# A minibinder against alpha-ribazole phosphatase

The starting design was a 63-residue, three-helix minibinder, set against alpha-ribazole phosphatase from Burkholderiaceae.

Target sequence: MDLILIRHPEVAVDAGICYGQSDVPLRRDVRDLASMLSARMEELNAPVCIDGWHTSPLQRCASIAHALGANAHIDARLAEMHFGAWEGCAWDTIDRALIDAWAADIEHARPHGGESFAQFARRVIAWFEAACVDQQAVHVIAHAGVMRVLASHLLGIARENALQWPLDFGAIAWFRRVRGQWLLVRWNA

Starting binder sequence: MTDKEYIKEQMKKVIELKENADDSELELIDKFKEKGSVDNFTDEEIELMKKIVKRFSVITAFG

A model of the two together, with the target as the first chain:
Amino acid sequence: MDLILIRHPEVAVDAGICYGQSDVPLRRDVRDLASMLSARMEELNAPVCIDGWHTSPLQRCASIAHALGANAHIDARLAEMHFGAWEGCAWDTIDRALIDAWAADIEHARPHGGESFAQFARRVIAWFEAACVDQQAVHVIAHAGVMRVLASHLLGIARENALQWPLDFGAIAWFRRVRGQWLLVRWNA
Amino acid sequence: MTDKEYIKEQMKKVIELKENADDSELELIDKFKEKGSVDNFTDEEIELMKKIVKRFSVITAFG
């Protein structure tokens, strides 16, 4: 089985703004972005399955899936982590002591009033366990947090360690299950 | 990788995001930029640098 994860392309919101589950639009034309994604998938020789597409309900993901002509399953469990009161704020305007307290207990702290990392991971893993059964290939258009949770879960790594991995807008991650084990084929491709 | 090696590699990224740093953190970032390493940093300075690095890693991990 192949699992192909795609981080949505750049958003129209300035760098350094916390947006989480806020439904922010893409920076560029969706059809152009979908065409670029298709070309990159071809270059990677990644397997494509028309019926195996899943997307976050947020427009920066779902609009790409629609433009690809994929009959994508929209699933709320694929939405980015909810940042509560911090959404829409520039990171540099949020009380640094609150960010440091969050960073010191990333798994459980919720100073923003949204989701803890553990709550977020639980729903993403629940999606994986439901959707990735008896499939040859699954494609996901989602967010950086979702991809880090899935990658760490598949590889048996503490998910806090995946927070450090480079992951660009529009990047592709490709995992393959071989004899009951998940292999990392590509990361940040 | 040692804590010092990890901090060195991550600080190259953090230099571009110093807007979230206070005056004492800016002094430490400027010391790193001048020296190119953390080899001569005190244990207290290393702990503060780890805090700065962790802060930037979590605010850039999502989206």
């Amino acid at each position: 089985m192949d699992l192909i994860l795609i981080r949505h392309p750049e958003v129209a919101v300035d760098a350094g703004i916390c947006y989480g589950q806020s439904d922010v639009p893409l920076r560029r034309d969706v059809r152009d972005l979908a065409s670029m994604l298709s070309a990159r998938m071809e270059e990677l020789n990644a397997p494509v399955c028309i019926d195996g597409w899943h997307t976050s309900p947020l427009q920066r993901c779902a609009s790409i899936a629609h433009a690809l002509g994929a009959n994508a399953h929209i699933d709320a469990r694929l939405a980015e982590m909810h940042f509560g009161a911090w959404e829409g704020c520039a990171w540099d305007t949020i009380d640094r002591a609150l960010i440091d307290a969050w960073a010191a207990d990333i798994e459980h702290a919720r100073p923003h009033g949204g989701e803890s990392f553990a709550q977020f991971a639980r729903r993403v893993i629940a999606w994986f366990e439901a959707a990735c059964v008896d499939q040859q290939a699954v494609h996901v258009i989602a967010h950086a947090g979702v991809m880090r949770v899935l990658a760490s879960h598949l590889l048996g790594i503490a998910r806090e360690n995946a927070l450090q991995w480079p992951l660009d807008f529009g990047a592709i991650a490709w995992f393959r299950r071989v004899r009951g084990q998940w292999l990392l084929v590509r990361w940040n491709a | 990788m040692t804590d010092k090696e990890y901090i060195k590699e991550q600080m190259k990224k953090v230099i571009e995001l110093k807007e979230n740093a206070d005056d004492s953190e800016l002094e430490l970032i400027d010391k790193f930029k001048e020296k190119g390493s953390v080899d001569n940093f005190t244990d207290e300075e290393i702990e503060l640098m780890k805090k700065i690095v962790k802060r930037f890693s979590v605010i850039t991990a999502f989206g």

Every structure and every effect on binding we will discuss came from computation, not from experiment.

The binder sat with its third helix along the target. There, its V58 and I59 rested on the target's W102, A103, I106 and W91, and the backbone of its A61 hydrogen-bonded to target R148. Just past the helix, binder F62 entered a pocket formed by target E80, M81, F83, W102, F117, G145 and L163, while the terminal G63 made backbone hydrogen bonds to target R7, E80 and A144. To one side, binder D22 and E25 formed salt bridges with target R96, and binder R55 with target D100.

Mutations always refer to the binder. Each variant was compared with the parent, meaning the best design up to that point.

## The aromatic pocket and its surroundings

When D22->N, V58->I, I59->P and F62->W were introduced, the predicted verdict for binding was impairment. The neutral N22 gave up the salt bridge to target R96. W62 still occupied the pocket, reaching target F120 but leaving E80, and I58 kept the valine's partners. P59 stayed on target W91, though proline tends to disturb a helix. Any of these could have contributed.

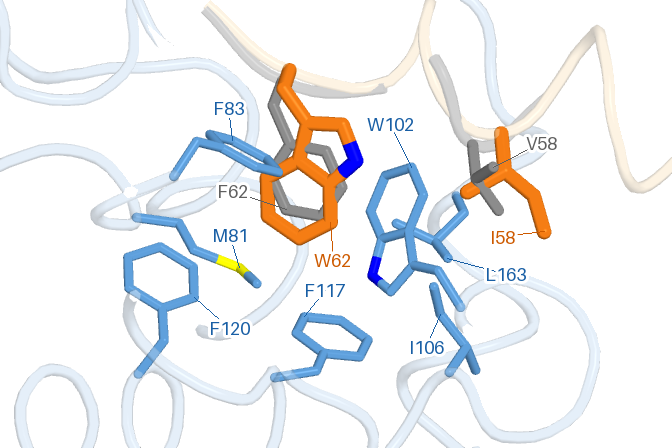
F62->W and V58->I near target M81, F83, W102, I106 and F117, with old side chains in gray, new ones in orange and target residues in blue. Only one of the repeated predictions is pictured each time, with dashes for its possible hydrogen bonds; some don't hold up in repeat predictions, and the text doesn't count them.

The binder with R55->L, V58->K, A61->H and F62->L came out as a far weaker predicted hit than the parent. It had no reliable placement, so we can only reason from the old contacts. The mutations removed the partner of target D100, put a charge where valine had met a nonpolar surface, and took the ring out of the pocket.

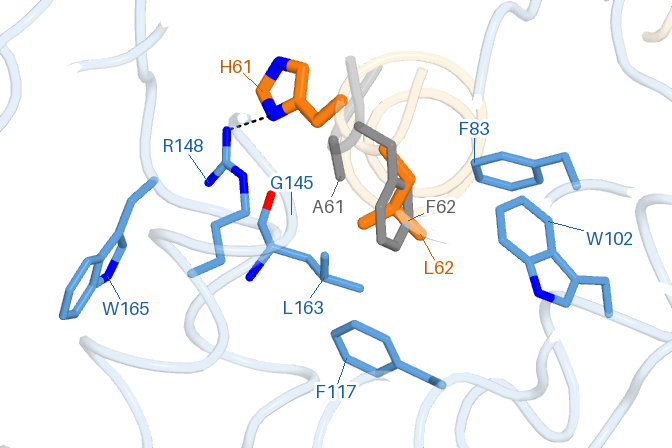
F62->L and A61->H with target F83, W102, F117, R148 and L163.

Against the parent, E9->Q likely tied on predicted binding. Neither side chain at this first-helix position held a steady contact with the target. Neighboring binder Q10 gained a hydrogen bond to target Q164, but the starting design remained the parent.

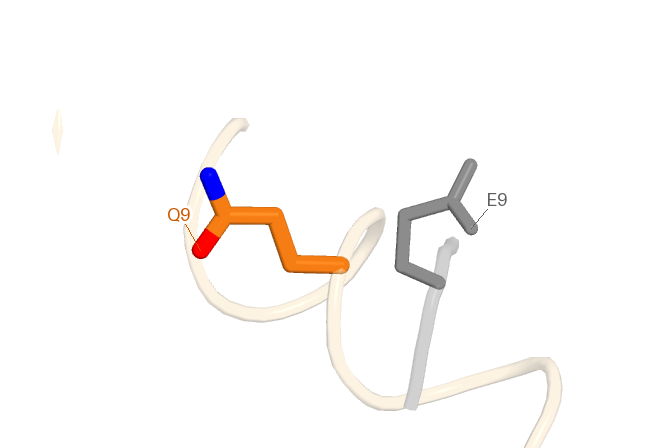
E9->Q, with no target residue close enough to be drawn.

With E25->D, K51->L, K54->L and I59->F, the computed verdict was weaker binding. D25 kept the salt bridge to target R96 but no longer lay against it. L51 left target D100, and L54 could not make the lysine's hydrogen bond to the backbone of target A103. F59 added contacts with target W91 and I99, which apparently did not make up for the losses.

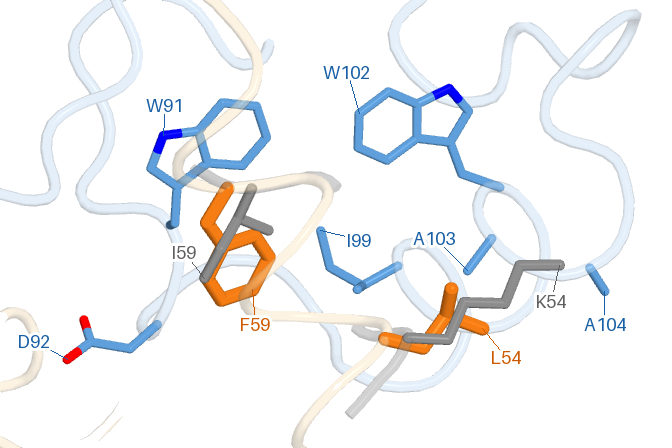
I59->F and K54->L beside target W91, I99, W102 and A103.

The variant carrying E19->K, E25->R, A61->R and F62->Y was a much weaker predicted hit, and its position on the target was uncertain. R25 replaced an acid that had paired with target R96, and R61 put a long, positive side chain where alanine had met target R148. Repulsion was a plausible cause, as was the tyrosine hydroxyl in a mostly nonpolar pocket.

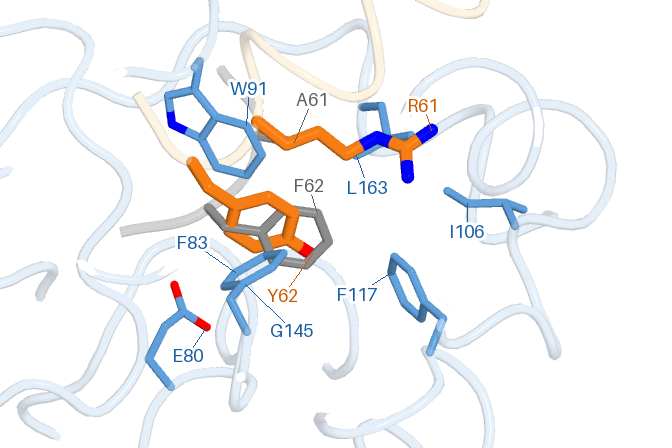
F62->Y and A61->R among target E80, F83, W91, F117 and L163.

Set against the parent, K51->R, T60->W, A61->T and F62->V likely lost heavily on predicted binding. No trustworthy complex emerged. Valine was probably too small to span the pocket, and the bulkier residues at 60 and 61 may have crowded target R148, but their effects could not be separated.

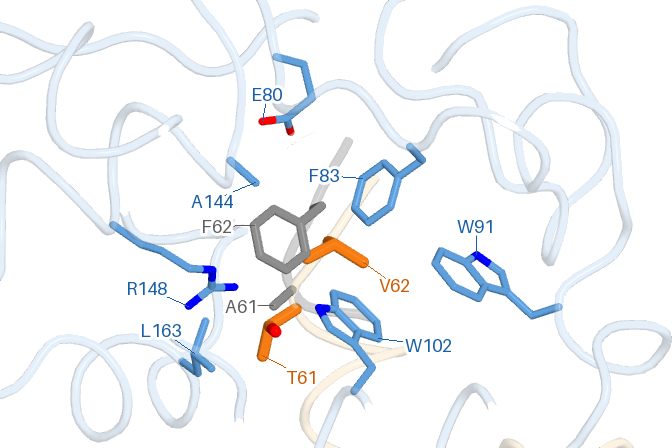
F62->V and A61->T with target F83, W102, R148 and L163.

## The first loop and the C-terminal end

When E19->Y, D22->S and G63->S went in, the predicted verdict was no real change. S63 kept the glycine's backbone bonds, added a side-chain hydrogen bond to target R7 and touched the target's Y19. The binder's own Y19 only grazed target D92, and both binder 22 and binder E25 lost their salt bridges to target R96. Gains and losses may have cancelled, and the parent stayed.

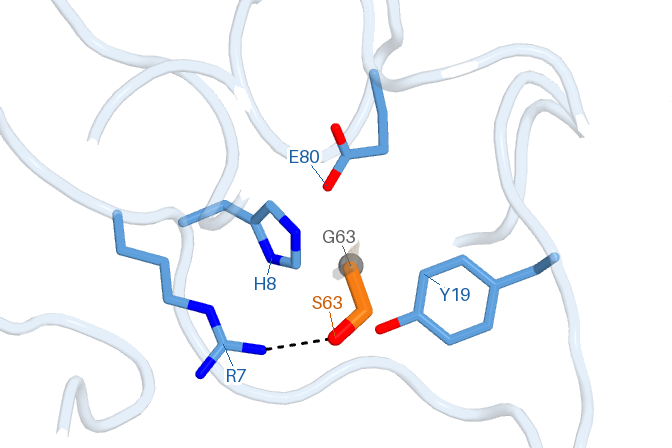
G63->S beside target R7, H8, Y19 and E80.

The binder with M11->K, E19->Y, D22->S and G63->S was a stronger predicted hit, and it became the parent. Only M11->K distinguished it from the previous variant, yet neither residue at 11 steadily touched the target. The effect was presumably indirect, perhaps through the seating of the first loop. Binder Y19 now lay on target G16, and binder N20 gained hydrogen bonds to target D92, I94 and R96.

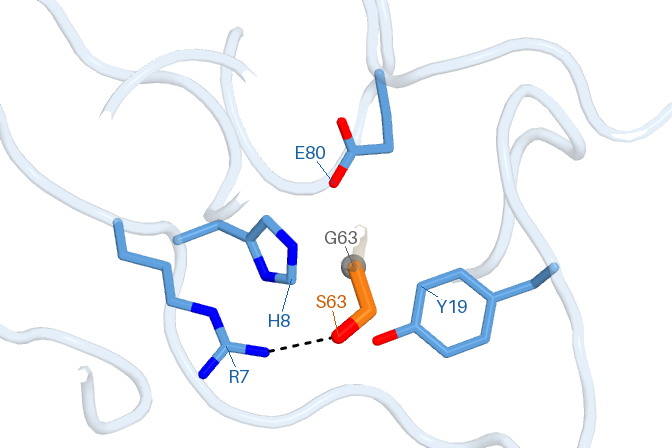
G63->S with target R7, H8, Y19 and E80 around it.

Against this new parent, A61->V likely lost on predicted binding. Valine kept the contacts with target R148 and L163, but the backbone hydrogen bond to target G145, present in this parent, disappeared. Binder F62 also slipped off target E80. A branched side chain seemed to hold the backbone away, which would fit the poor showing of every variant with a larger residue here.

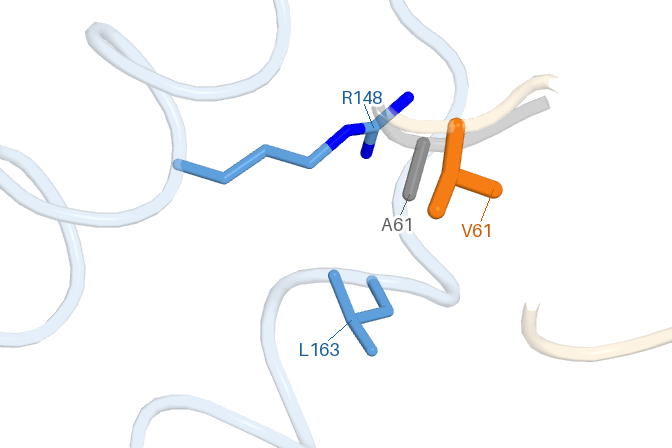
A61->V next to target R148 and L163.

Once F62->E was introduced, the computed verdict was severe impairment, with no dependable placement. This single mutation isolated the position. The phenylalanine had been surrounded by target M81, F83, W102, F117, F120 and L163. Glutamate would lose that packing and bury a charge near target E80, a likely reason for the collapse.

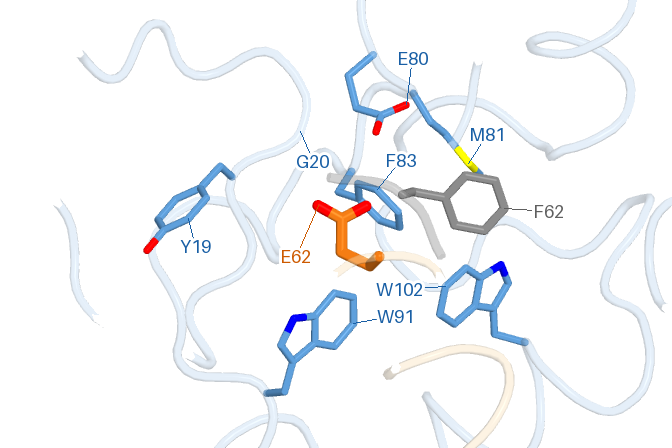
F62->E among target E80, M81, F83, W91 and W102.

## The charged patch and the Q164 edge

The binder with R55->E was a weaker predicted hit than the parent. Arginine had paired with target D100 and lain across target I99 while tolerating the nearby positive R96. Glutamate reversed this, pairing with R96 and facing the like charge of D100. It also left I99, and binder N20 lost bonds to target W91 and D92. The D100 pairing and the arginine's long reach appeared to be worth more.

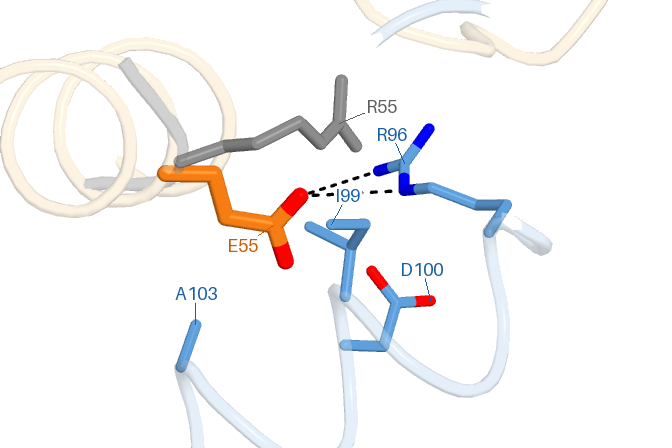
R55->E with target R96, I99, D100 and A103.

Compared with the parent, A21->K, E25->K, K51->Q and I59->L likely lost by a wide margin in predicted binding. The pose was unresolved. Both new lysines occupied positions near target R96, and Q51 gave up the salt bridge this parent made to target D100. Those charge changes offered a reasonable explanation, although leucine may also have fitted target W91 and I99 less well.

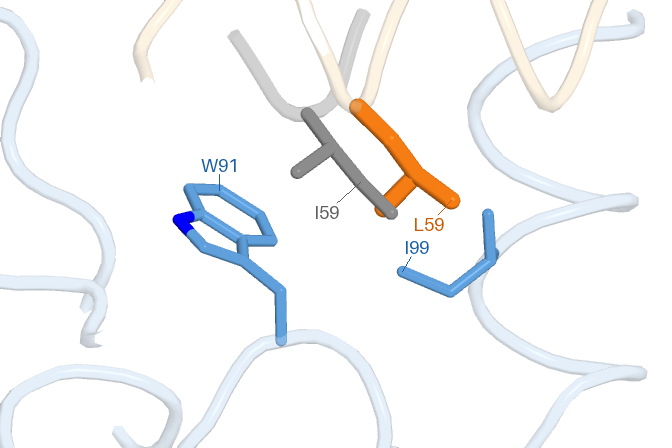
I59->L beside target W91 and I99.

When Q10->N was introduced, the predicted verdict was improvement, and the variant became the parent. Both amides only brushed target Q164. The one new contact was elsewhere, between binder Y19 and target A15, so the contacts did little to explain the gain.

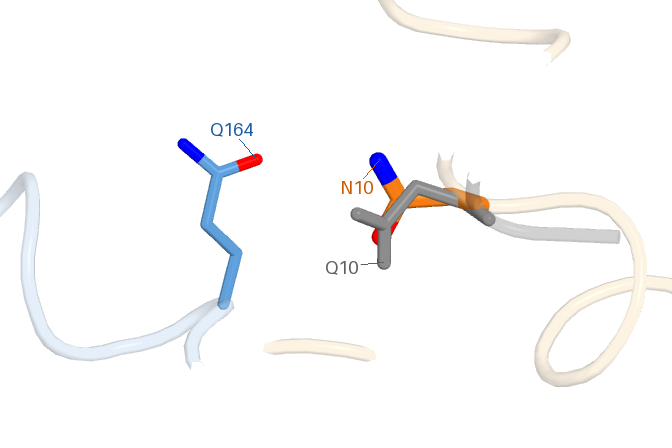
Q10->N near target Q164.

The variant with Y19->M, E25->L, K54->F and R55->L was a far weaker predicted hit, with no convincing docked structure. It removed the ring that had lain on target A15 and G16, the salt bridges to target R96 and D100, and the hydrogen bond to target A103. Nonpolar side chains were probably a poor match for this charged patch.

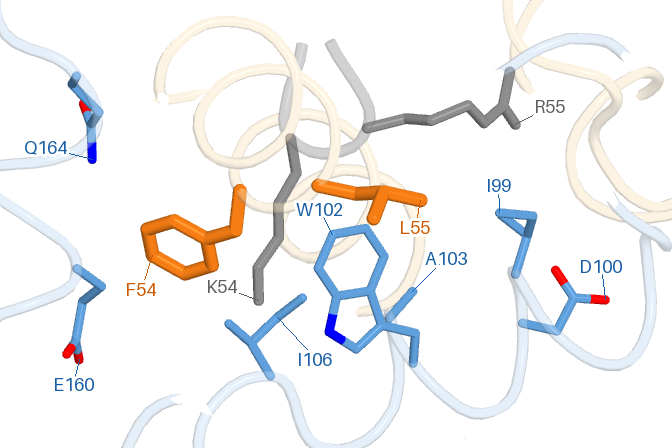
R55->L and K54->F with target I99, D100, W102, A103 and I106.

## The periphery and the third helix

Against the parent, L17->A, A21->L, L26->K and N40->G likely won on predicted binding, and all were carried forward. Position 21 skimmed target R96 before and after, and the others had no steady target contact. Binder K13 gained contact with target Q164, while binder K51 left target D100 and binder K54 lost its bond to target A103. The benefit may have come from the binder's own fold, since the contacts gave no clear reason.

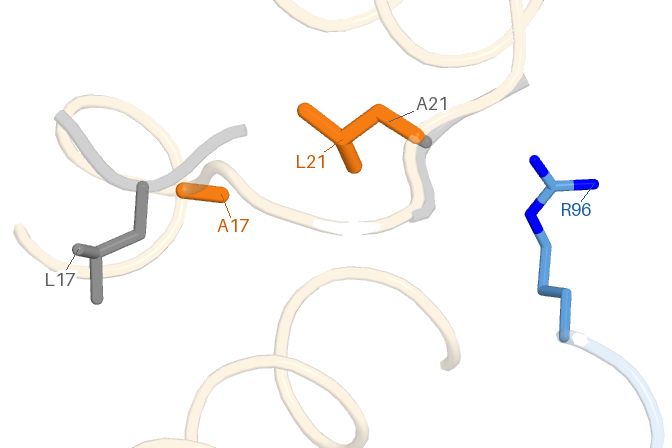
A21->L and L17->A, with target R96.

With L21->W, R55->Y, V58->Y and S63->K in place, the computed verdict was a large impairment. The binder shifted on the target. Y55 offered target D100 a hydrogen bond instead of a salt bridge, Y58 extended to target L163, and W21 still hardly met target R96. K63 kept only the backbone bond to target R7, losing target E80, A144 and Y19. The added bulk may have unseated the end of the chain.

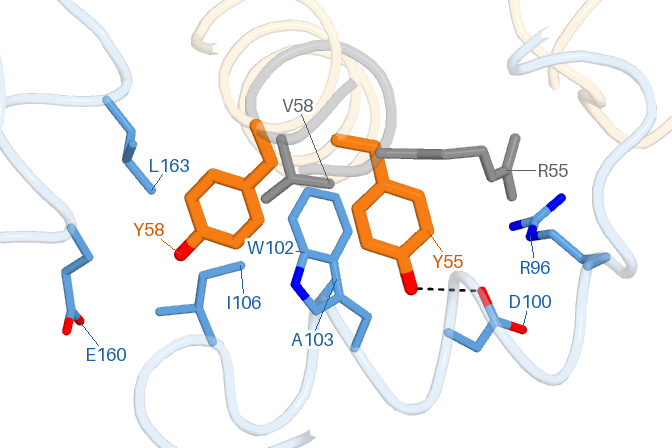
V58->Y and R55->Y with target R96, D100, W102, I106 and L163.

The binder with I15->K, F56->W and S57->I was a stronger predicted hit and took over as parent. Positions 15 and 56 had no steady target contact in either form. Serine 57 had scarcely reached target L163, whereas isoleucine rested against both L163 and Q164. That added packing was the most visible explanation, though no variant tested it alone.

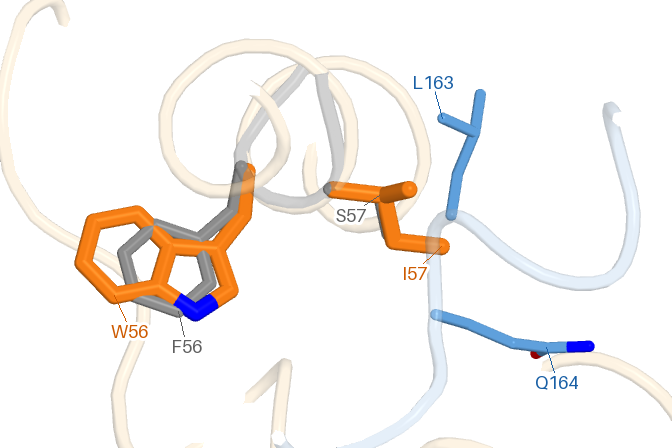
S57->I and F56->W near target L163 and Q164.

Against that parent, Y6->L, V53->F, I57->L and S63->G likely lost badly on predicted binding. L57 kept the isoleucine's partners, L6 just grazed target Q164, and F53 made no steady contact. G63 retained its backbone bonds but lost the serine's contacts with target R7 and Y19. Glycine had served in the starting design, so this hardly explained so large a drop, and changes within the binder may have mattered too.

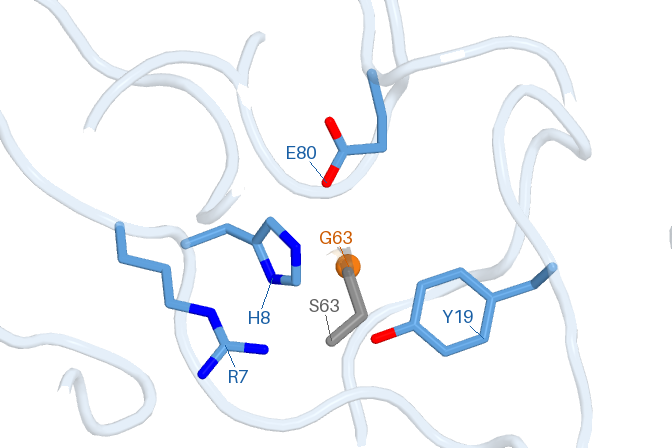
S63->G beside target R7, H8, Y19 and E80.

## The whole interface

The best design was the variant that added I15->K, F56->W and S57->I to the mutations already kept. Its interface was modelled with confidence, and its predicted binding was far better than that of the start.

Final binder sequence: MTDKEYIKENKKKVKEAKYNLSDSEKELIDKFKEKGSVDGFTDEEIELMKKIVKRWIVITAFS

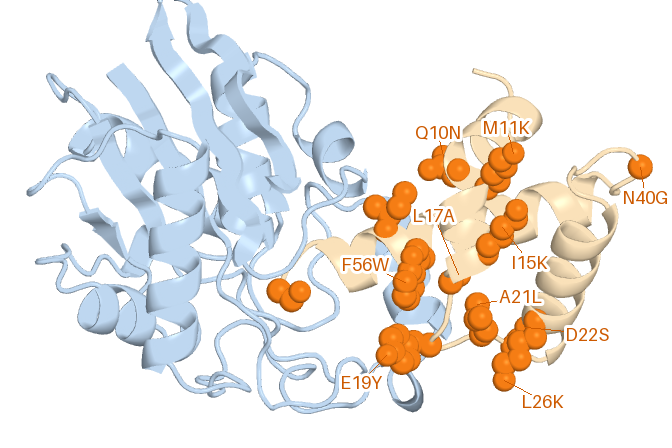
The final complex, with the target in pale blue, the binder in pale orange and side chains that differ from the start as orange spheres.

So what did this target want? The predictions favored phenylalanine at binder 62, in the pocket of target M81, F83, W102, F117 and F120. Every variant that replaced it fared worse, although only glutamate was tested alone. They favored a small alanine at 61, letting the backbone reach target G145 and R148, and a small residue at 63, where serine added a bond to target R7. Along the third helix, the best design placed branched, nonpolar I57, V58 and I59 against target L163, W102, I106, W91 and I99.

At the charged patch, the predictions favored arginine at binder 55 for target D100 and an acid at binder 25 for target R96, while the acid at 22 proved dispensable. In the first loop, the best design had Y19 on target A15 and G16, and N20 hydrogen-bonding to the target stretch from W91 to R96. Several gains came with mutations that made little or no contact, so those positions also deserved attention.

The predictions argued against charge in the aromatic pocket, extra bulk at binder 61, and reversing or removing the charges at binder 25 and 55.